Substitutions in a nanobody against a Rhizobium/Agrobacterium MmcQ/YjbR family protein

Target, an MmcQ/YjbR family DNA-binding protein: MRTEDLEKWAMSLPGAVESAHFGKRDFRVGKRIFMSLPEAGRAVVKFTPDQQKLFLETEPGVCAAVPGGWGAKGWTSVYFADAEEDIIGHVMETAWRNVAPKGLLKPAHQAE

Starting nanobody (VHH): QVQLVESGGGSVQPGESLRLSCQASGRGFRIIIMAWYRQAPGKQRELVARILFLGYTEYGDSAWGRFTISRDNTRNTVYLQMTSLNVEDTAVYYCNGKSFGSSGSSSDYEYWGRGTQVTVSS

Co-folded model of the target and the binder:
């Protein structure tokens, strides 16, 4: 997946806006960051620590904890270039959900 | 190449229900975000409903409380269940899909169906 494709995906999520802080690009819902792009080929997303643990166990070739205290709080590096679209979909929408206002969290209607 | 094919349109009376389907076909793609739009004569195309990869939904004002979007990722199919239809729901309904992992071109990330007519009249 190219960086441009990842950016277009992030911007297609409800309420998503792109911002920049000291020349570093990030993506937010409201005022809260769900993804940043600190360098080529690597995104950083916000997971809960439990979500991070699961992704590190299931997607070790794609996900890695950010070093130090940020990683301990759930911030997770995502190496998206060769990752499957489903993996990126789970990663991005999980991070987006963590910061999205409740009005944007309506699940799909699954009942008959 | 990706094709979106709508079905389930037709003529119904006010108060009746209708279910639209849209199936995506093609190889080497996955539709991540699916949506229904509609366009009535003389009006701009408007969002009816959108559904994300993990099933989160967004509804346009005209659909709220009456319409339900759902998807089957196994079949690459999205549905729109419409209830309590009224004359103002008469429009061509379009399926929309976005894919973000395709090789080559950013212009290939969004796809539209040809539309299906829904007519509500007594």

The site is mostly helical and draws on two stretches of the target. One includes K8, W9, S12 and the loop residue P14. The other runs from the acidic E85 and D86 through H90 and E93 to W96 and R97. The starting nanobody meets the first stretch with CDR3, sets CDR2 mainly along the second, and touches both with CDR1. Numbering is sequential along each chain and follows no antibody scheme. All structures and binding changes here are computed predictions, and none has been checked by experiment.

1. L52K in CDR2 is combined with G101M in CDR3, and predicted binding is reduced relative to the starting design. Nanobody L52 rests against target P14, E93 and W96, while the backbone of G101 hydrogen bonds to target E85. The variant has no reliable pose. A charge beside proline and tryptophan rings could be costly, but so could replacing a flexible glycine.

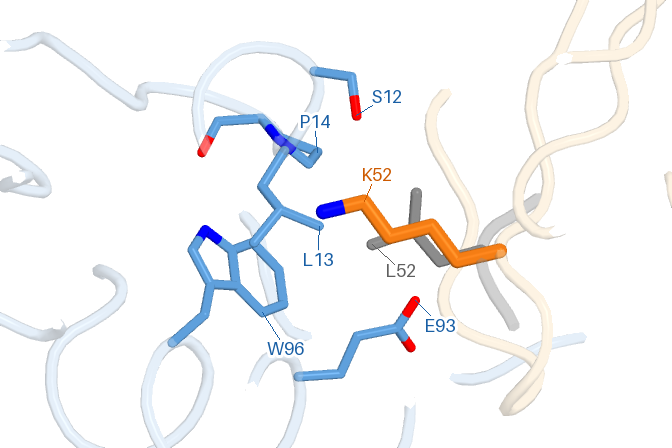
L52K laid onto the earlier design's pose near target P14, E93 and W96, with the old side chain gray, the new one orange and target residues blue, as in all close-ups. Here and below, any dashes link polar atoms that lie close in one sampled model; a bond that most other predictions lack is treated as absent in the text.

2. With R30K and I32R, both in CDR1, the variant ranks worse than the starting design. Nanobody R30 originally forms a salt bridge with target D86, and I32 touches target W9. Both new residues are positive, which seems reasonable near an acidic patch, yet the complex cannot be modelled with confidence. Charge alone appears not to be enough.

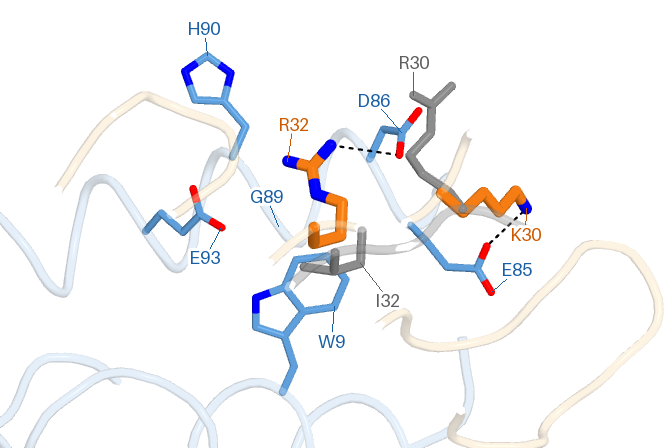
I32R and R30K with target W9, E85 and D86.

3. F53W and Y56K change CDR2, and predicted affinity falls. Nanobody F53 lies along target D86, G89 and H90, with a backbone hydrogen bond to E93. Nanobody Y56 covers target W96, R97 and L105 and hydrogen bonds to R97. No dependable pose emerges. Tryptophan may be too bulky for the first spot, or lysine may be a poor replacement for a ring beside a positive arginine.

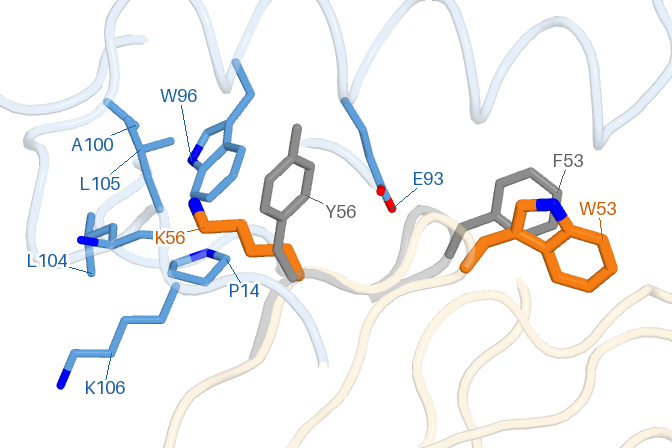
F53W and Y56K laid onto the earlier design's pose, near target E93, W96 and L105.

4. Pairing R30M in CDR1 with Y56D in CDR2 also reduces predicted binding. Methionine cannot keep the salt bridge to target D86. Aspartate could in principle pair with target R97, but it lacks the broad ring that covers target W96 and L105. The binding geometry is uncertain, and either loss could be responsible. The starting design is still the best design so far.

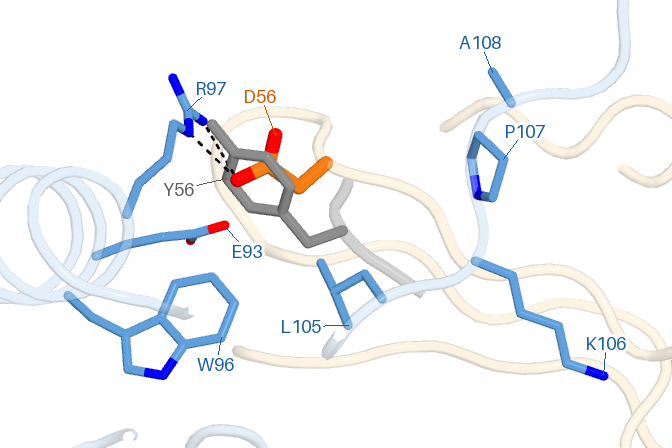
Y56D with target W96, R97 and L105.

5. I32K in CDR1 comes with T57A in CDR2, and predicted affinity rises sharply. Nanobody K32 keeps the isoleucine's contact with target W9 and adds salt bridges to E85 and D86. Lysine suits such a boundary, since its carbon chain can lie against a ring while its tip reaches the acids. Nanobody position 57 only grazes the target before and after, so K32 is the likelier cause, though it is not tested alone.

Elsewhere, nanobody R30 moves its salt bridge from target D86 to E85, L52 gains target L13, and Y59 reaches target K106. Nanobody G101 loses its bond to target E85, and Y109 leaves target K8. Both substitutions are carried forward.

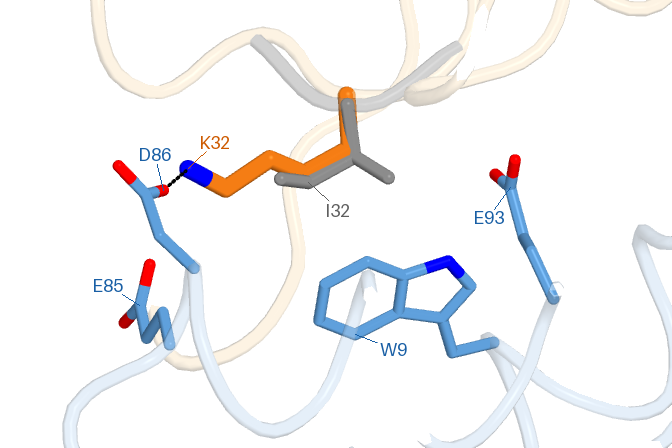
I32K with target W9, E85 and D86.

6. F100Y is made alone in CDR3, and the variant ranks far worse than the trial 5 design. Nanobody F100 sits against target K8, W9 and S12. Tyrosine keeps K8 and W9 and trades the packing on S12 for a hydrogen bond, while nanobody Y59 loses target K106. The contacts do not fully explain so large a drop. The hydroxyl may crowd a snug site or cost more to bury than its bond repays.

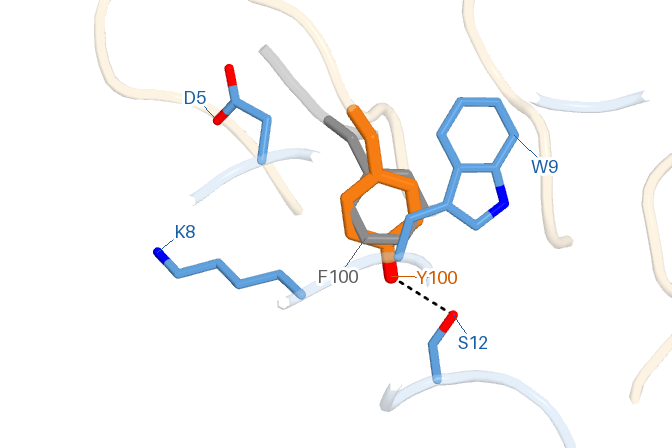
F100Y with target K8, W9 and S12.

7. The single CDR1 substitution K32F strongly reduces predicted binding. Phenylalanine might be expected to suit target W9, but it cannot form the lysine's salt bridges with target E85 and D86, and no convincing pose is found. This suggests that the position needs to engage the acids as well as the ring.

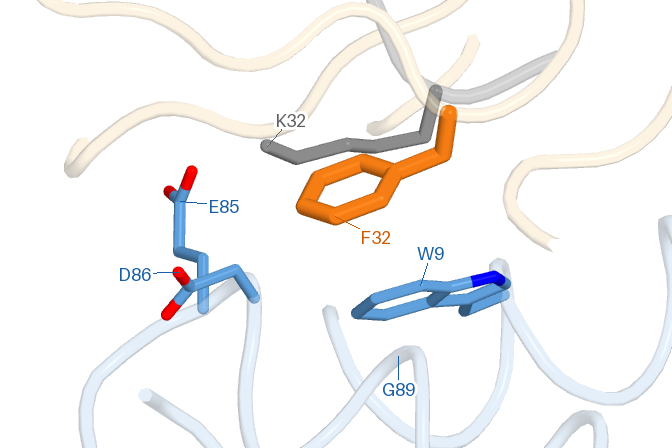
K32F with target W9, E85 and D86.

8. When I51W in CDR2 joins F100M in CDR3, predicted affinity falls steeply. Nanobody I51 has no consistent contact with the target, so a bulky tryptophan there may disturb the nanobody's own packing. Methionine at 100 stays hydrophobic but removes the flat ring from target K8, W9 and S12. The variant cannot be placed reliably, and the two effects cannot be separated.

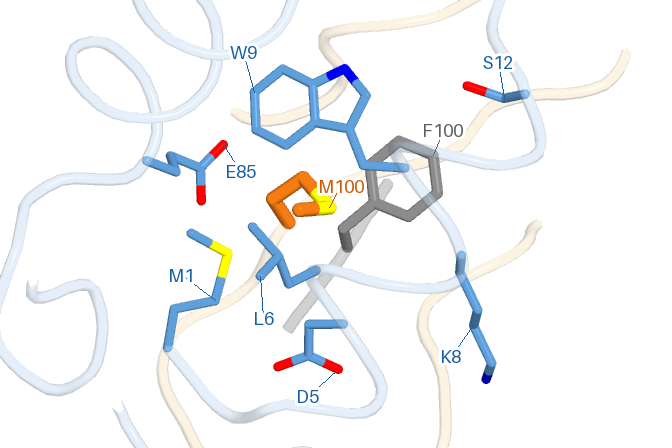
F100M with target K8, W9 and S12.

9. L52I and A57Q, both in CDR2, give a design that ranks much worse. Nanobody L52 now nestles among target L13, P14, E93 and W96, whereas A57 only brushes target L104 and K106. The new pose is uncertain. Isoleucine branches closer to the backbone than leucine and may fit less well despite its equal size, although the larger glutamine could also contribute.

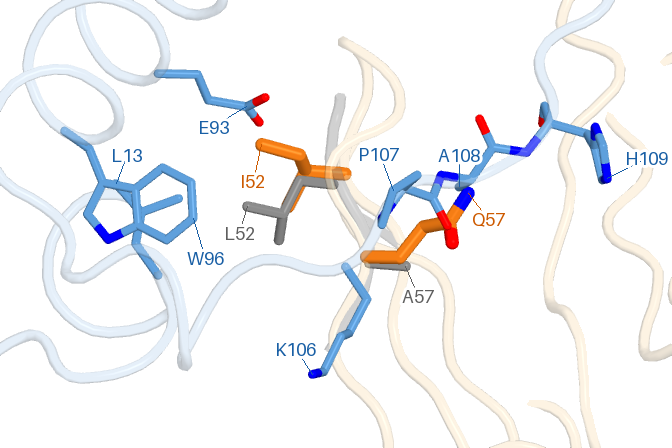
L52I and A57Q laid onto the earlier design's pose, near target L13, W96 and K106.

10. R30H in CDR1 is paired with G101S in CDR3, and predicted binding is improved. Nanobody H30 hydrogen bonds to target E85 in place of the arginine's salt bridge. S101, like the glycine before it, makes only glancing contact with target D5 and E85. Nanobody Y109 returns to target K8, while Y56 loses its hydrogen bond to target R97. These changes offer no clear explanation for the gain, and neither substitution can take sole credit. Both are kept in what is now the best design so far.

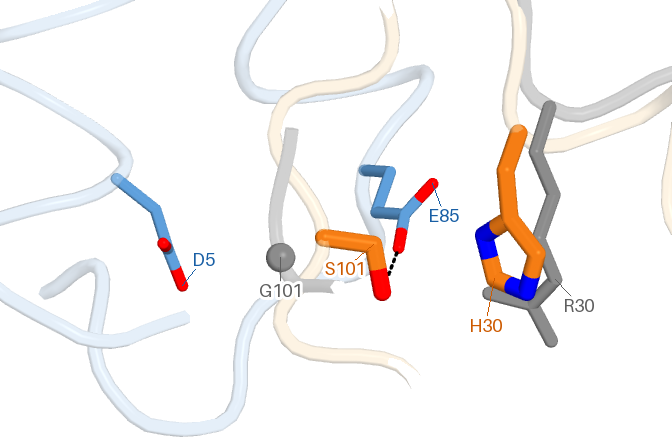
G101S and R30H with target D5 and E85.

11. With L54I in CDR2 and F100Y in CDR3, the variant ranks far below the trial 10 design. Nanobody L54 leans on target H90 and E93, and its backbone hydrogen bonds to E93. Isoleucine could disturb that arrangement, but there is no trustworthy pose to inspect. F100Y is already costly alone in trial 6, so little can be concluded about position 54.

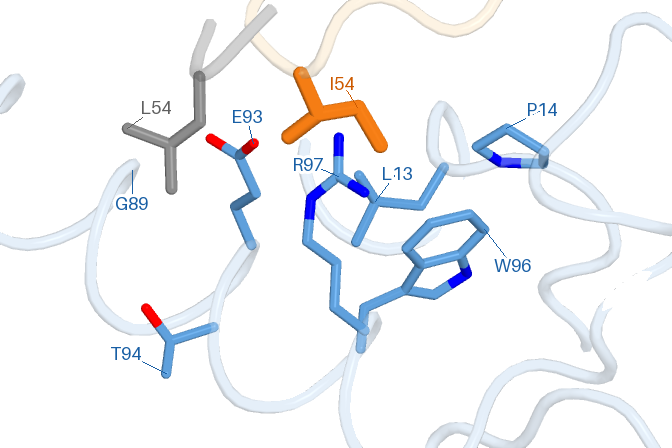
L54I with target E93, T94 and R97.

12. L52T in CDR2 and F100D in CDR3 bring a large fall in predicted affinity. Threonine offers less nonpolar surface to target L13, P14 and W96. Aspartate might pair with target K8, but it puts a charge where a ring lies against target W9, with the acidic D5 nearby. The complex is poorly defined, plausibly because both hydrophobic contacts are weakened at once.

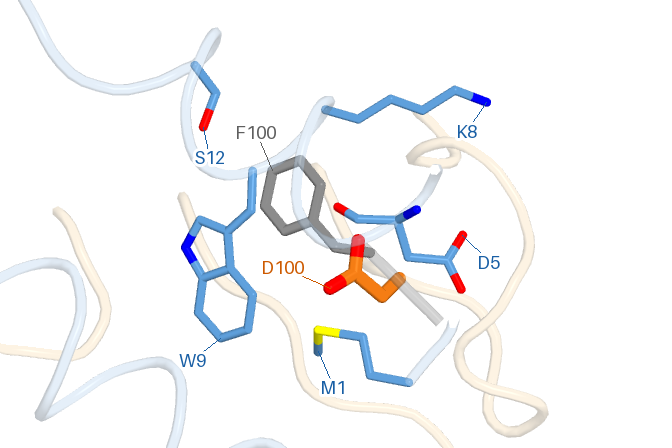
F100D laid onto the earlier design's pose, near target D5, K8, W9 and S12.

13. For the CDR2 pair L52R and A57Y, predicted binding is greatly reduced. Arginine could conceivably reach target E93, but it brings a long, charged side chain into the leucine's mostly nonpolar surroundings. Tyrosine adds bulk where nanobody A57 just skims target L105 and K106. With no reliable pose, both remain possible causes.

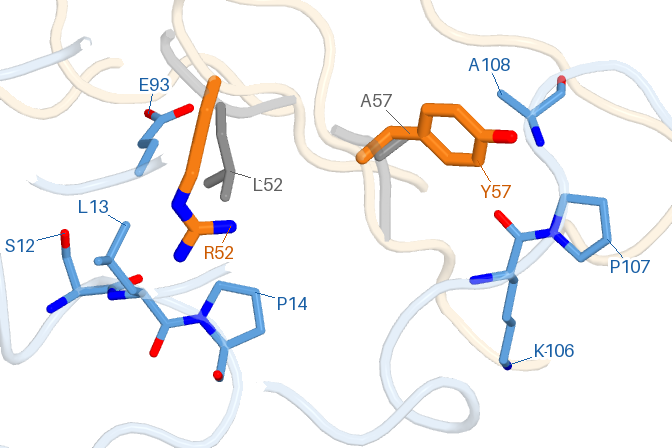
L52R and A57Y laid onto the earlier design's pose, near target P14, E93 and K106.

14. L52S is tried by itself in CDR2 and ranks far worse. Serine is small and polar, so it probably leaves the space among target L13, P14, E93 and W96 unfilled, and the modelled complex is no longer dependable. This isolates position 52 as important. A need for leucine's shape and hydrophobicity would also fit the lysine, isoleucine, threonine and arginine variants.

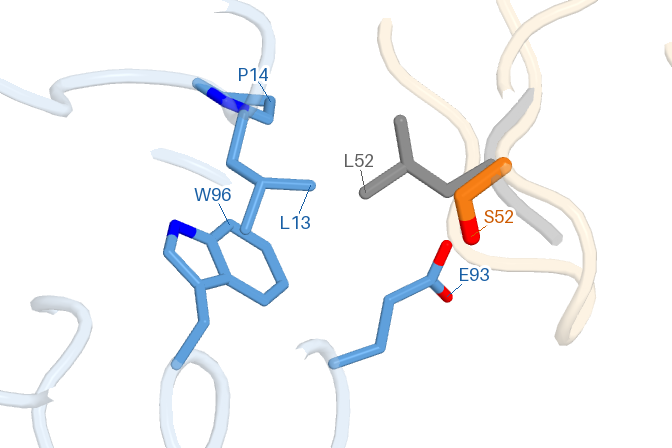
L52S with target L13, P14, E93 and W96.

15. K98M is made alone in CDR3, and predicted affinity rises. Nanobody K98 has no lasting contact with the target, whereas M98 settles against target S12. Nanobody Y109 also gains target D5, while framework W64 loses target Q110. Methionine has similar reach without the charge, so it may pack more easily here and avoid repulsion from target K8. The substitution is carried forward.

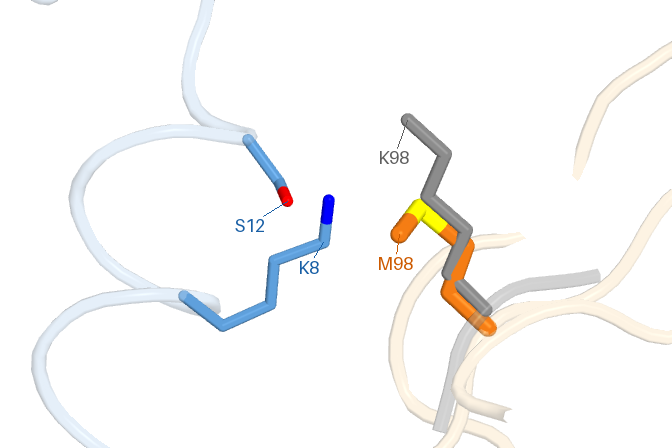
K98M with target K8 and S12.

16. K32W in CDR1 together with F100M in CDR3 ranks much worse than the trial 15 design. Nanobody W32 touches target W9 and G89 but has no salt bridges to E85 and D86. Nanobody M100 keeps target W9 and reaches M1 and E85, while giving up K8 and S12. In addition, nanobody H30 loses its bond to target E85, and F53 loses target D86 and G89. The new contacts apparently fail to repay these losses, though the cost cannot be divided between the substitutions.

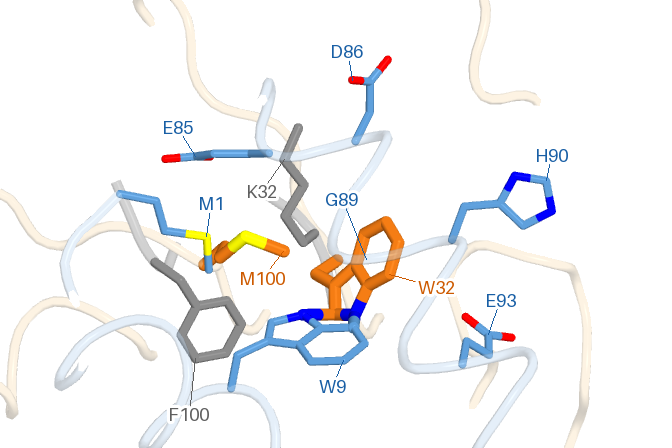
F100M and K32W with target M1, W9, E85 and D86.

The best design overall comes from trial 15 and carries R30H, I32K, T57A, K98M and G101S. It ranks far better than the start, and its interface is predicted with confidence.

Final nanobody: QVQLVESGGGSVQPGESLRLSCQASGRGFHIKIMAWYRQAPGKQRELVARILFLGYAEYGDSAWGRFTISRDNTRNTVYLQMTSLNVEDTAVYYCNGMSFSSSGSSSDYEYWGRGTQVTVSS

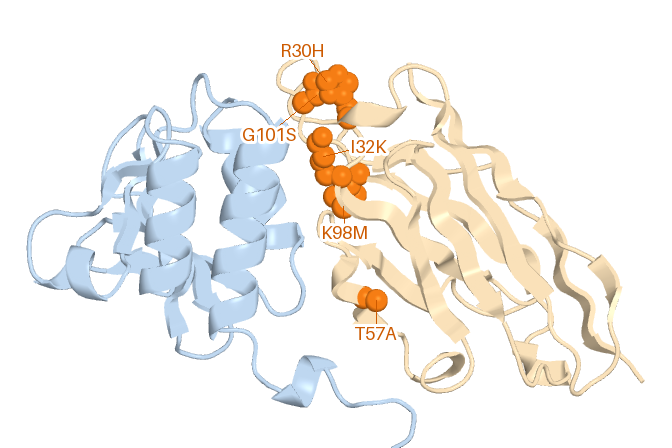
The whole final complex, with the target pale blue, the nanobody pale orange and the side chains that differ from the start as orange spheres.

For this target, the predictions favor hydrophobic packing on either side of an acidic patch that is met by polar partners. Single substitutions give the clearest support to lysine at nanobody position 32, spanning target W9, E85 and D86; leucine at 52, against target L13, P14 and W96; and phenylalanine at 100, against target K8, W9 and S12. They also favor methionine over lysine at 98, beside target S12.

Nanobody F53 and L54 hold target H90 and E93, and Y56 covers target W96, R97 and L105. Keeping these large, mostly nonpolar side chains is sensible, although they are only changed in pairs of substitutions. The evidence is similarly indirect for a hydrogen-bonding histidine at 30 and for small residues at 57 and 101.

The predictions argue against aromatic rings at 32, small or charged replacements at 52, and even an added hydroxyl at 100. Near these anchors, they favor preserving side-chain fit over adding a hydrogen bond or charge simply because a partner lies close by.